The target is a DUF402 domain-containing protein from Micromonosporaceae.

Target sequence: MGDVDVVFRKFDGSMHRRAFERFLGEDDWGTWLGVPVGTEVDYVSSGFRRKDEHRGVRLVPHGGWWTALFFAPTWDLEMYCDITAPATWKNRERVTLVDLDLDVTRRHDGHVELLDADEFAVHQLRYGYPAETVRQASAAAQEVTAACRAREEPFGLHYTTWLARV

Starting binder: ETLRELLERSRRMQRDYARFVREDDVPQEEKADLADDLFDFFKSIKREALGDPEVREAAKEVKAEMRAKAREILQ

Predicted structure:
């Protein structure tokens, strides 16, 4: 298993953050990446580096407008989902995700929240998000929120089989 | 730096940027850059701060303040 360079970019192409995550495998939902405790995240745009303190696994879906990080129950947060343009892979060494501001979270107690709609509105104007991008990002946010609330796969229990490998 | 110290740094950035915009004739593009700086900084701590029950309520307050301040800056 090797490390994958996971790069989040802003719509203008500038790098927002990156981390190296462990390739675990692939299934019908997408590519699964391990995020062990101590994984360093470089928030390039803010000039900070932070280490993940919670064990997790990332799903990069086939063709979806999001990526989800699922966590072990060592804290309140169960899932953090970034709404992004569909992943662009450069072989198995790098995945690039264009961040579209919206996030969906689920806590282990079941609480689901959609975040940062106002940042999304600001960035639509600043970066000139195409209408299709806005439509797709908005649709993905709603679909992920609903699936999280309903615990529909891949937001059900399937992720725990991958998480066990981290 | 602790999560509480980083939340206070966000508040300090908010005040400083709003003051700068108020006291100078700042072009709209530069106002947008300042608002993005606020968003980017908070995003770098958001997941950890909102996931930690000891700081979550403070983080929500800082986030709401940051959103209001960004809107003020962009006027």
């Amino acid at each position: 298993m090797g490390d994958v360079d996971v790069v989040f970019r802003k719509f203008d192409g500038s790098m927002h953050r990156r981390a190296f995550e462990r390739f675990l495998g692939e299934d019908d939902w997408g590519t699964w990446l391990g995020v062990p405790v101590g994984t360093e995240v470089d928030y390039v745009s803010s000039g900070f580096r932070r280490k993940d303190e919670h064990r997790g696994v990332r799903l990069v879906p086939h063709g979806g407008w999001w990526t989800a990080l699922f966590f072990a129950p060592t804290w309140d947060l169960e899932m953090y989902c970034d709404i992004t343009a569909p992943a662009t892979w450069k072989n198995r060494e790098r995945v690039t995700l264009v961040d579209l501001d919206l996030d969906v979270t689920r806590r282990h107690d079941g609480h689901v929240e959609l975040l940062d709609a106002d940042e999304f509105a600001v960035h639509q104007l600043r970066y000139g998000y195409p209408a299709e991008t806005v439509r797709q990002a908005s649709a993905a946010a709603q679909e992920v929120t609903a699936a999280c609330r309903a615990r529909e796969e891949p937001f059900g229990l399937h992720y725990t089989t991958w998480l066990a490998r981290v | 730096e602790t999560l509480r110290e980083l939340l206070e740094r966000s508040r300090r950035m908010q005040r400083d940027y709003a003051r700068f915009v108020r006291e100078d004739d700042v072009p709209q593009e530069e106002k947008a850059d300042l608002a993005d700086d606020l968003f980017d900084f908070f995003k770098s701590i958001k997941r950890e701060a909102l996931g930690d029950p000891e700081v979550r309520e403070a983080a929500k307050e800082v986030k709401a303040e940051m959103r209001a301040k960004a809107r003020e800056i962009l006027q």

All structures and binding effects here are model predictions, and experiments might show something different.

Is the binder's D36W variant going to bind the target worse? Yes, far worse, by prediction. D36, on the binder's second helix, hydrogen-bonds to the target's H123 and Y127 and forms a salt bridge with its R126. With tryptophan there, the binder cannot be placed reliably. This polar patch probably suits a small carboxylate much better than a bulky, uncharged ring.

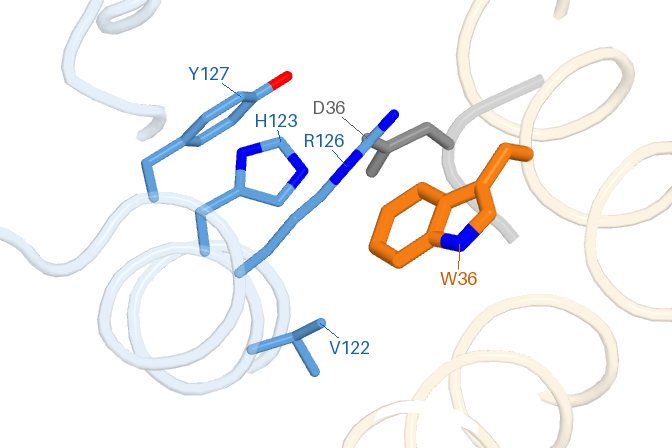
D36W near target residues V122, H123, R126 and Y127, with the old side chain gray, the new one orange and the target's residues blue. Each close-up shows one of several predicted models, with close polar atoms joined by dashes; the description keeps to bonds found in a majority of the models.

Does G51V disrupt the binder's association with the target? Yes, predicted association is severely disrupted. G51, late in the second helix, only grazes the target's W75 and D76, and the valine design finds no dependable binding position. So light a contact explains little, though a branched side chain may not fit where glycine does.

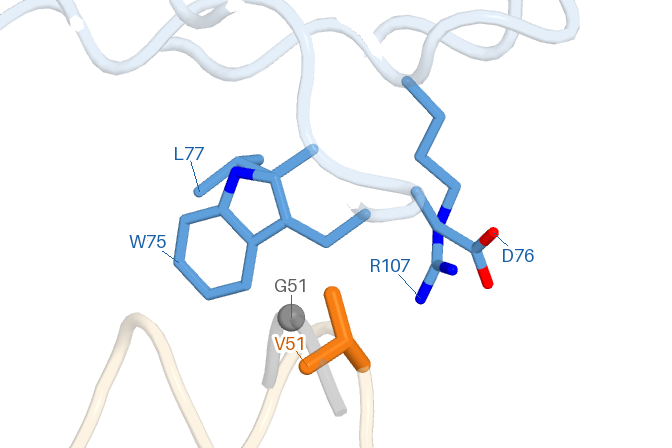
G51V beside the target's W75, D76, L77 and R107.

Does the L3W variant gain or lose affinity for the target? Neither; computed affinity is about unchanged. L3, on the binder's first helix, just brushes the target's R50, whereas tryptophan rests against it. An aromatic ring can pair well with arginine, but the closer contact brings no evident benefit, and the starting binder remains the best design so far.

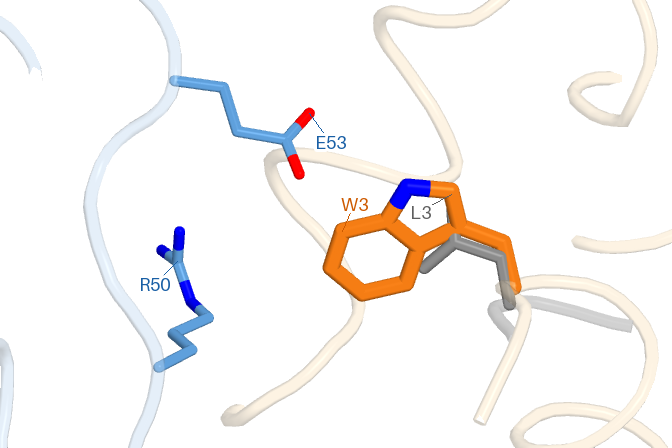
L3W with the target's R50 and E53.

What would you expect if R56M were applied to the binder? Expect much weaker binding. From the third helix, R56 forms a salt bridge with the target's loop residue D76 and lies against its R107, despite their shared positive charge. Methionine is long but neutral, and this design has no convincing bound arrangement, which suggests that the pairing with D76 matters.

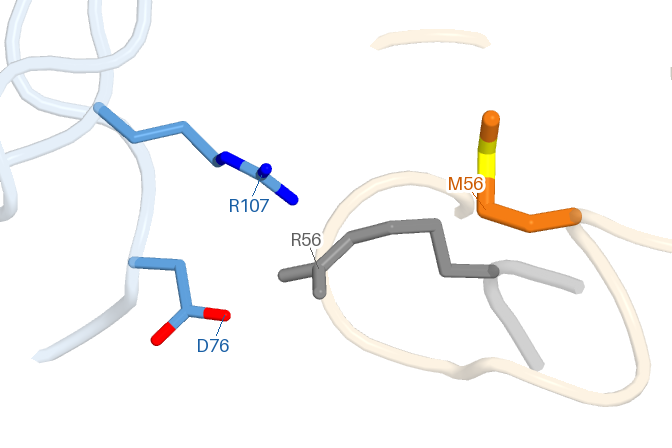
R56M laid onto the earlier design's pose, with the target's D76 and R107.

Does P53H weaken or strengthen the binder's grip on the target? It greatly weakens the modelled grip. P53 sits in the loop between the binder's second and third helices and leans on the target's D76. With histidine, the binder's placement becomes uncertain. The fit against D76 or the shape of the loop may suffer, but the contacts cannot tell us which.

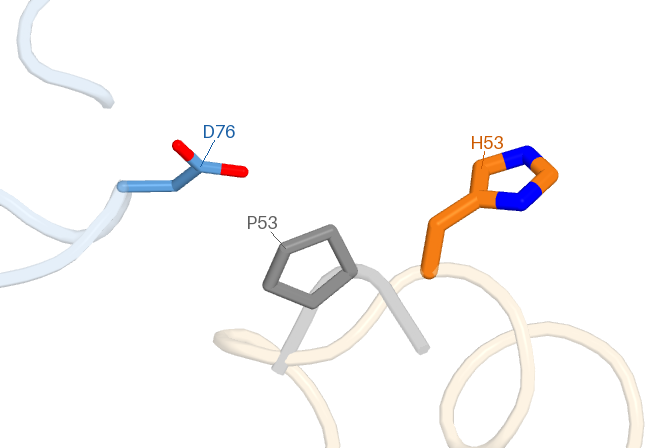
P53H next to the target's D76.

Is the E29Q variant going to bind the target worse? No, it is predicted to bind about equally. Neither glutamate nor glutamine at this second-helix position keeps a lasting contact with the target, so the charge seems dispensable here. The binder's F39 slips off the target's V122 at no apparent cost. We stay with the starting binder.

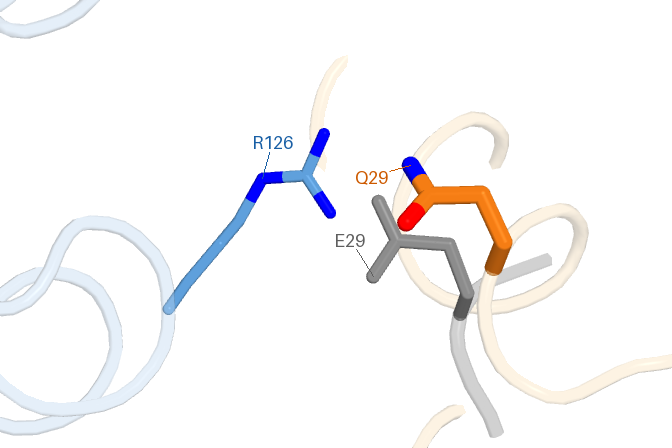
E29Q and the target's R126.

Does R67N disrupt association with the target? No, predicted association is strongly promoted. R67, on the binder's third helix, forms a salt bridge with the target's D118. Asparagine still lies against D118 but hydrogen-bonds to it instead, and the binder's D40 now meets the target's S45. Perhaps the shorter side chain lets the helices settle more comfortably. This becomes the best design so far, and R67N is carried forward.

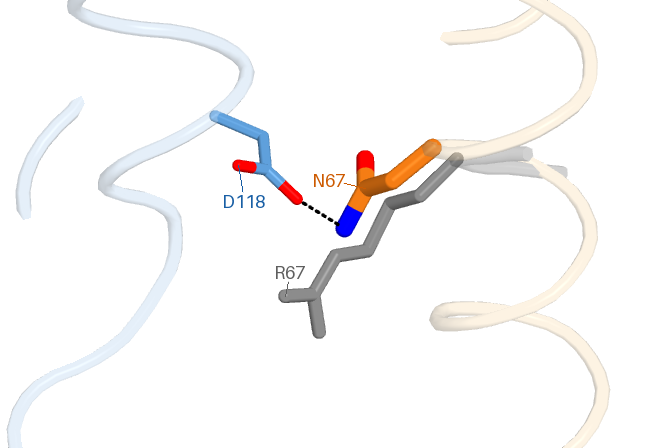
R67N beside the target's D118.

Tell me, does the R56N variant gain or lose affinity? It loses predicted affinity, so we keep arginine. Asparagine gives up the salt bridge to the target's D76 and hardly reaches its R107, while the binder's P53 also leaves D76. New contacts, including a salt bridge from the binder's E48 to the target's R50, do not compensate. Both neutral replacements point to a need for reach and positive charge at position 56.

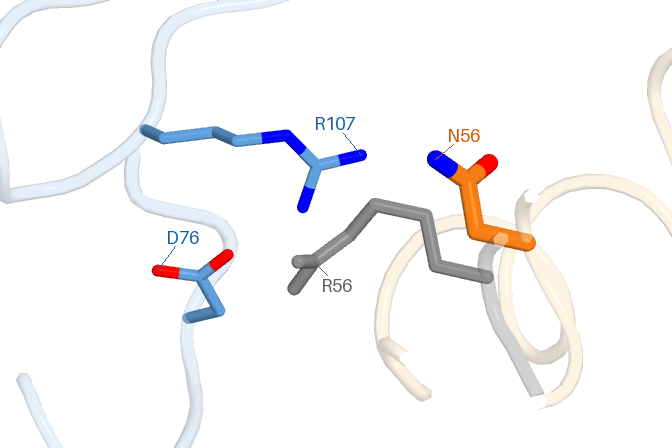
R56N with the target's D76 and R107.

What would you expect from F39L/K43W/R71K? Expect weaker binding. On the second helix, position 39 exchanges the target's E119 and V122 for its H123. The binder's K43 had salt bridges to the target's D82, D99 and D103, whereas tryptophan lies against the target's F8, H16, R17 and Y43. On the third helix, position 71 loses its salt bridge to the target's D118. Lost charge pairing plausibly outweighs the new packing, although no single mutation can be blamed.

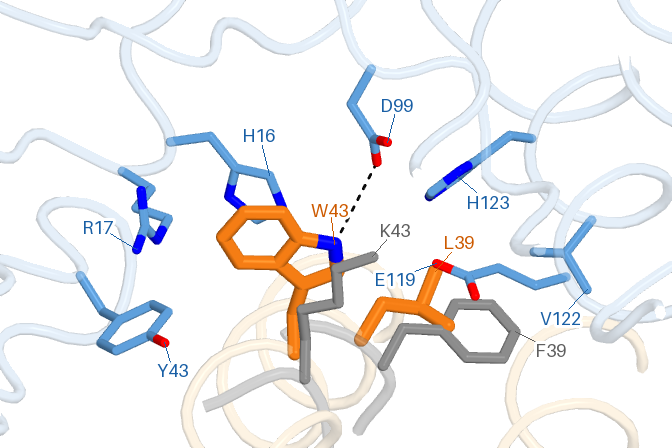
K43W and F39L among the target's H16, R17, Y43, D99, E119, V122 and H123.

Could you tell me whether E48W/G51M/K60R weakens or strengthens the grip? It weakens the predicted grip sharply. On the second helix, tryptophan removes a negative charge near the target's D52, spreads over that residue and its neighbours, and hydrogen-bonds to the target's Y43. Methionine presses on the target's W75, which glycine only skimmed. However, position 60 on the third helix loses its salt bridge to the target's E113, and the binder's D36 loses its hydrogen bonds to the target's H123 and Y127. The added bulk may shift the binder, and none of these mutations is kept.

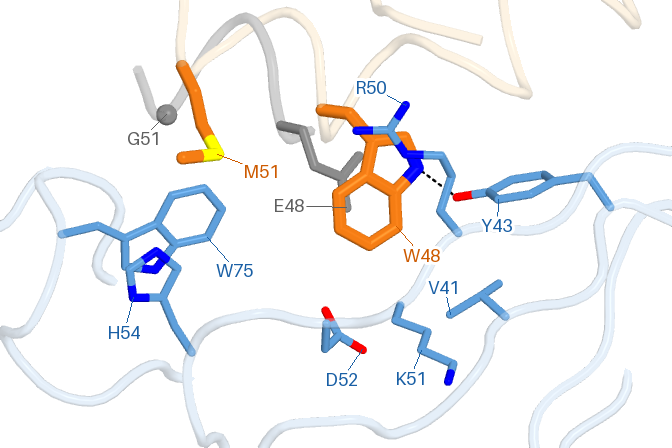
E48W and G51M among the target's V41, Y43, R50, K51, D52, H54 and W75.

Is the A32F variant going to bind the target worse? No, it is predicted to bind better. A32, on the binder's second helix, touches the target's R126 and makes a backbone hydrogen bond to it. Phenylalanine preserves these and extends to V122 and L125 on the same target helix, while the binder's E29 gains a salt bridge to R126. Covering this nonpolar surface seems to outweigh the lost hydrogen bond between the binder's D36 and the target's Y127. A32F joins R67N in the best design so far.

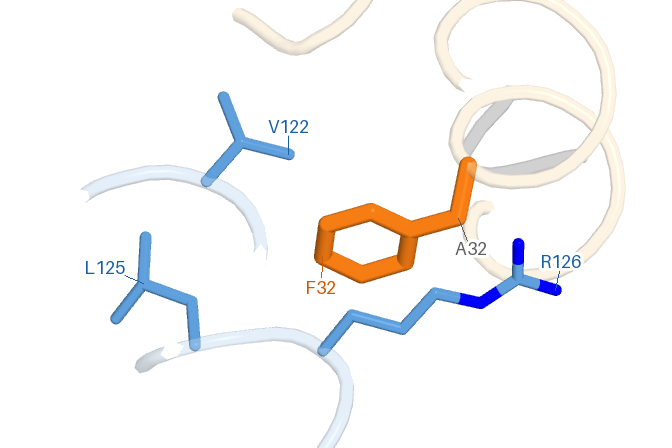
A32F beside the target's V122, L125 and R126.

Does D36L/F39R/E48R disrupt association? Yes, computed association is badly disrupted, and no trustworthy complex emerges. Leucine cannot reproduce the polar bonds from the binder's D36 to the target's H123 and R126. Arginine at 39 replaces a ring that rested on the target's E119 and V122, and arginine at 48 puts a positive charge where glutamate touched the target's R50. Any of these could contribute, though the result agrees with D36W in suggesting that the aspartate matters.

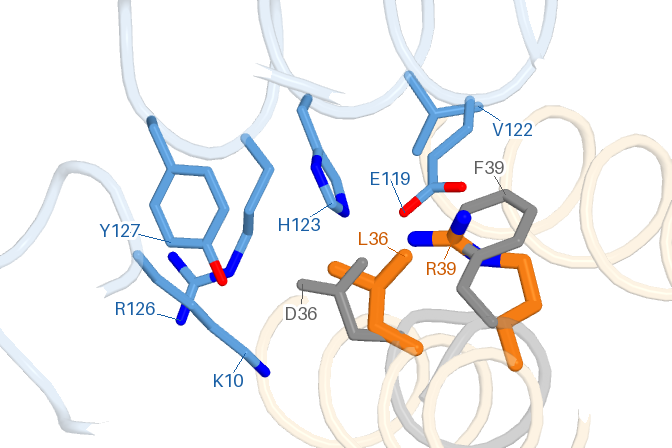
D36L and F39R with the target's K10, E119, V122, H123, R126 and Y127.

Does the E48I variant gain or lose affinity? Neither; predicted affinity stays about the same. The binder's E48 lies against the target's R50 and W75, close to the negative charges of its D52 and E53. Isoleucine keeps only the R50 contact. Relief from repulsion may balance the lost packing, and glutamate stays.

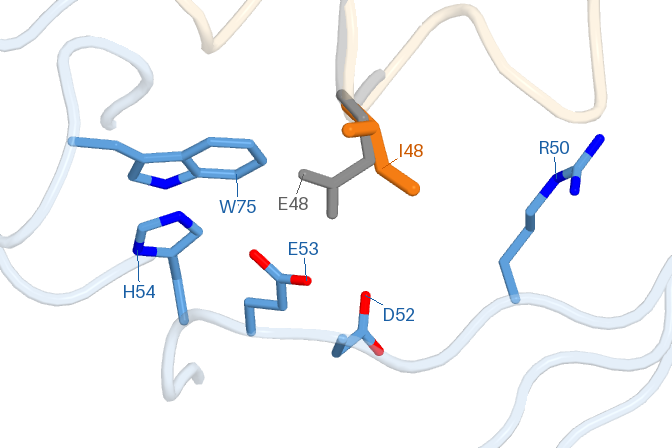
E48I near the target's R50, D52, E53, H54 and W75.

What would you expect if P53K were applied? Expect roughly unchanged binding. Proline sits against the target's D76, while lysine scarcely touches it despite the opposite charge. We keep proline, but it is evidently not essential in this design. The contacts do not explain why histidine fares so differently, and that mutation belongs to a binder without R67N and A32F.

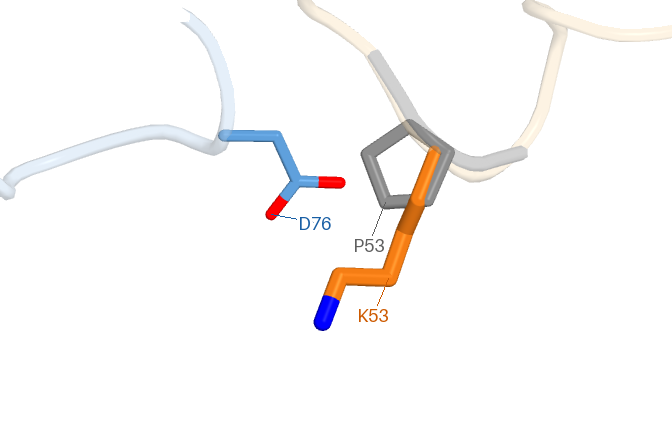
P53K next to the target's D76.

Does K46Q/R47M/A70V weaken or strengthen the grip? It strengthens the modelled grip. On the second helix, glutamine at 46 keeps the hydrogen bond to the target's Y80 and trades salt bridges with its D103 and D116 for a hydrogen bond to D116. Methionine at 47 stays against the target's aromatic F71, W75 and Y80, shedding both a salt bridge to its D52 and a like-charge approach to its R58. On the third helix, valine at 70 lightly touches the target's V122, where alanine had no stable contact.

Meanwhile, the binder's K43 leaves the target's H16 and D82 to engage its D116 and the backbone of its D101, and the binder's D36 regains the target's Y127. The gain may come from this rearrangement, but the credit belongs to the mutations as a group. All three enter the best design so far.

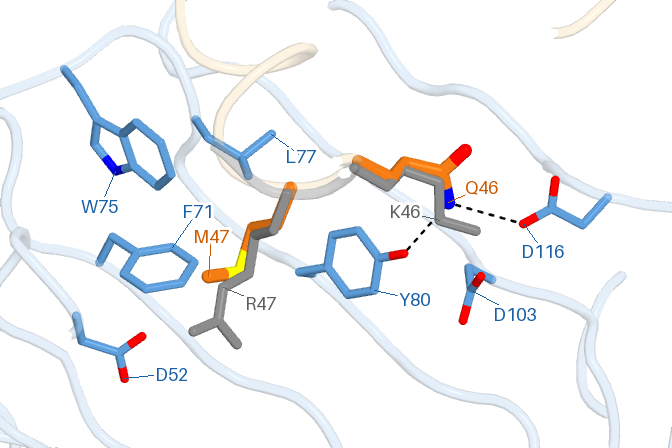
R47M and K46Q among the target's D52, F71, W75, L77, Y80, D103 and D116.

Is the M47R/E48R/L74I variant going to bind the target worse? No, about equally, by prediction. Arginine at 47 keeps the aromatic contacts and recovers the salt bridge to the target's D52. Arginine at 48 loses glutamate's packing and its hydrogen bond to the target's H54, and sits near the positive charge of the target's R50. On the third helix, isoleucine at 74 rests on the target's V122 as leucine did. The effects may cancel or each be small, so methionine is not shown to be superior at 47. These mutations are not retained.

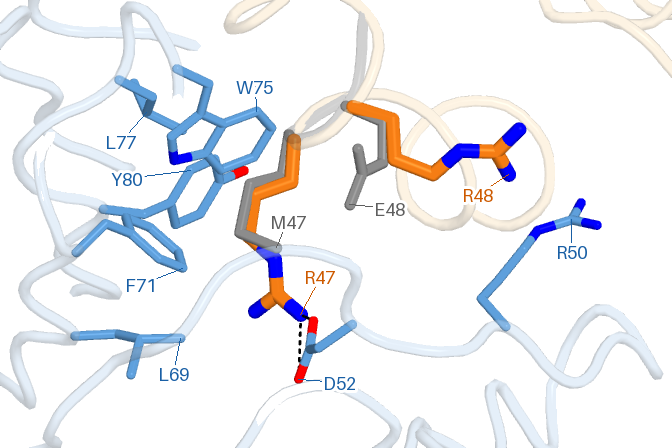
M47R and E48R among the target's R50, D52, L69, F71, W75, L77 and Y80.

The best design overall carries A32F/K46Q/R47M/R67N/A70V and is predicted to bind far better than the start, with a confidently modelled interface.

Final binder: ETLRELLERSRRMQRDYARFVREDDVPQEEKFDLADDLFDFFKSIQMEALGDPEVREAAKEVKAEMNAKVREILQ

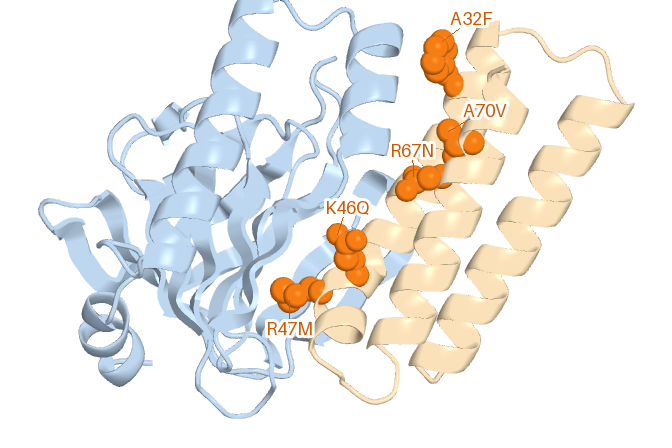
The whole final complex, with the target pale blue, the binder pale orange and the side chains that differ from the start as orange spheres.

So what does this target want from a binder? Along the target helix that carries V122, H123 and R126, the predictions favor an aromatic ring at binder position 32 and a small acidic side chain at 36, with the binder's F39 and L74 also covering V122. Opposite the target's D118, they strongly favor a short, hydrogen-bonding asparagine over arginine at binder position 67.

In the middle of the interface, the favored arrangement has the binder's D40 paired with the target's K10, lysine at 43 among the target's acidic residues, a hydrogen-bonding side chain at 46, and a long one at 47 against the target's F71, W75 and Y80. Binder position 56 does best with arginine, which reaches the target's D76.

Binder positions 3, 29 and 48 tolerate some change, while the response at 53 varies with the replacement or the surrounding design. The predictions argue against enlarging the binder's G51, putting hydrophobic residues at 36, removing the charge at 56, or adding bulk at the expense of the binder's network of polar contacts.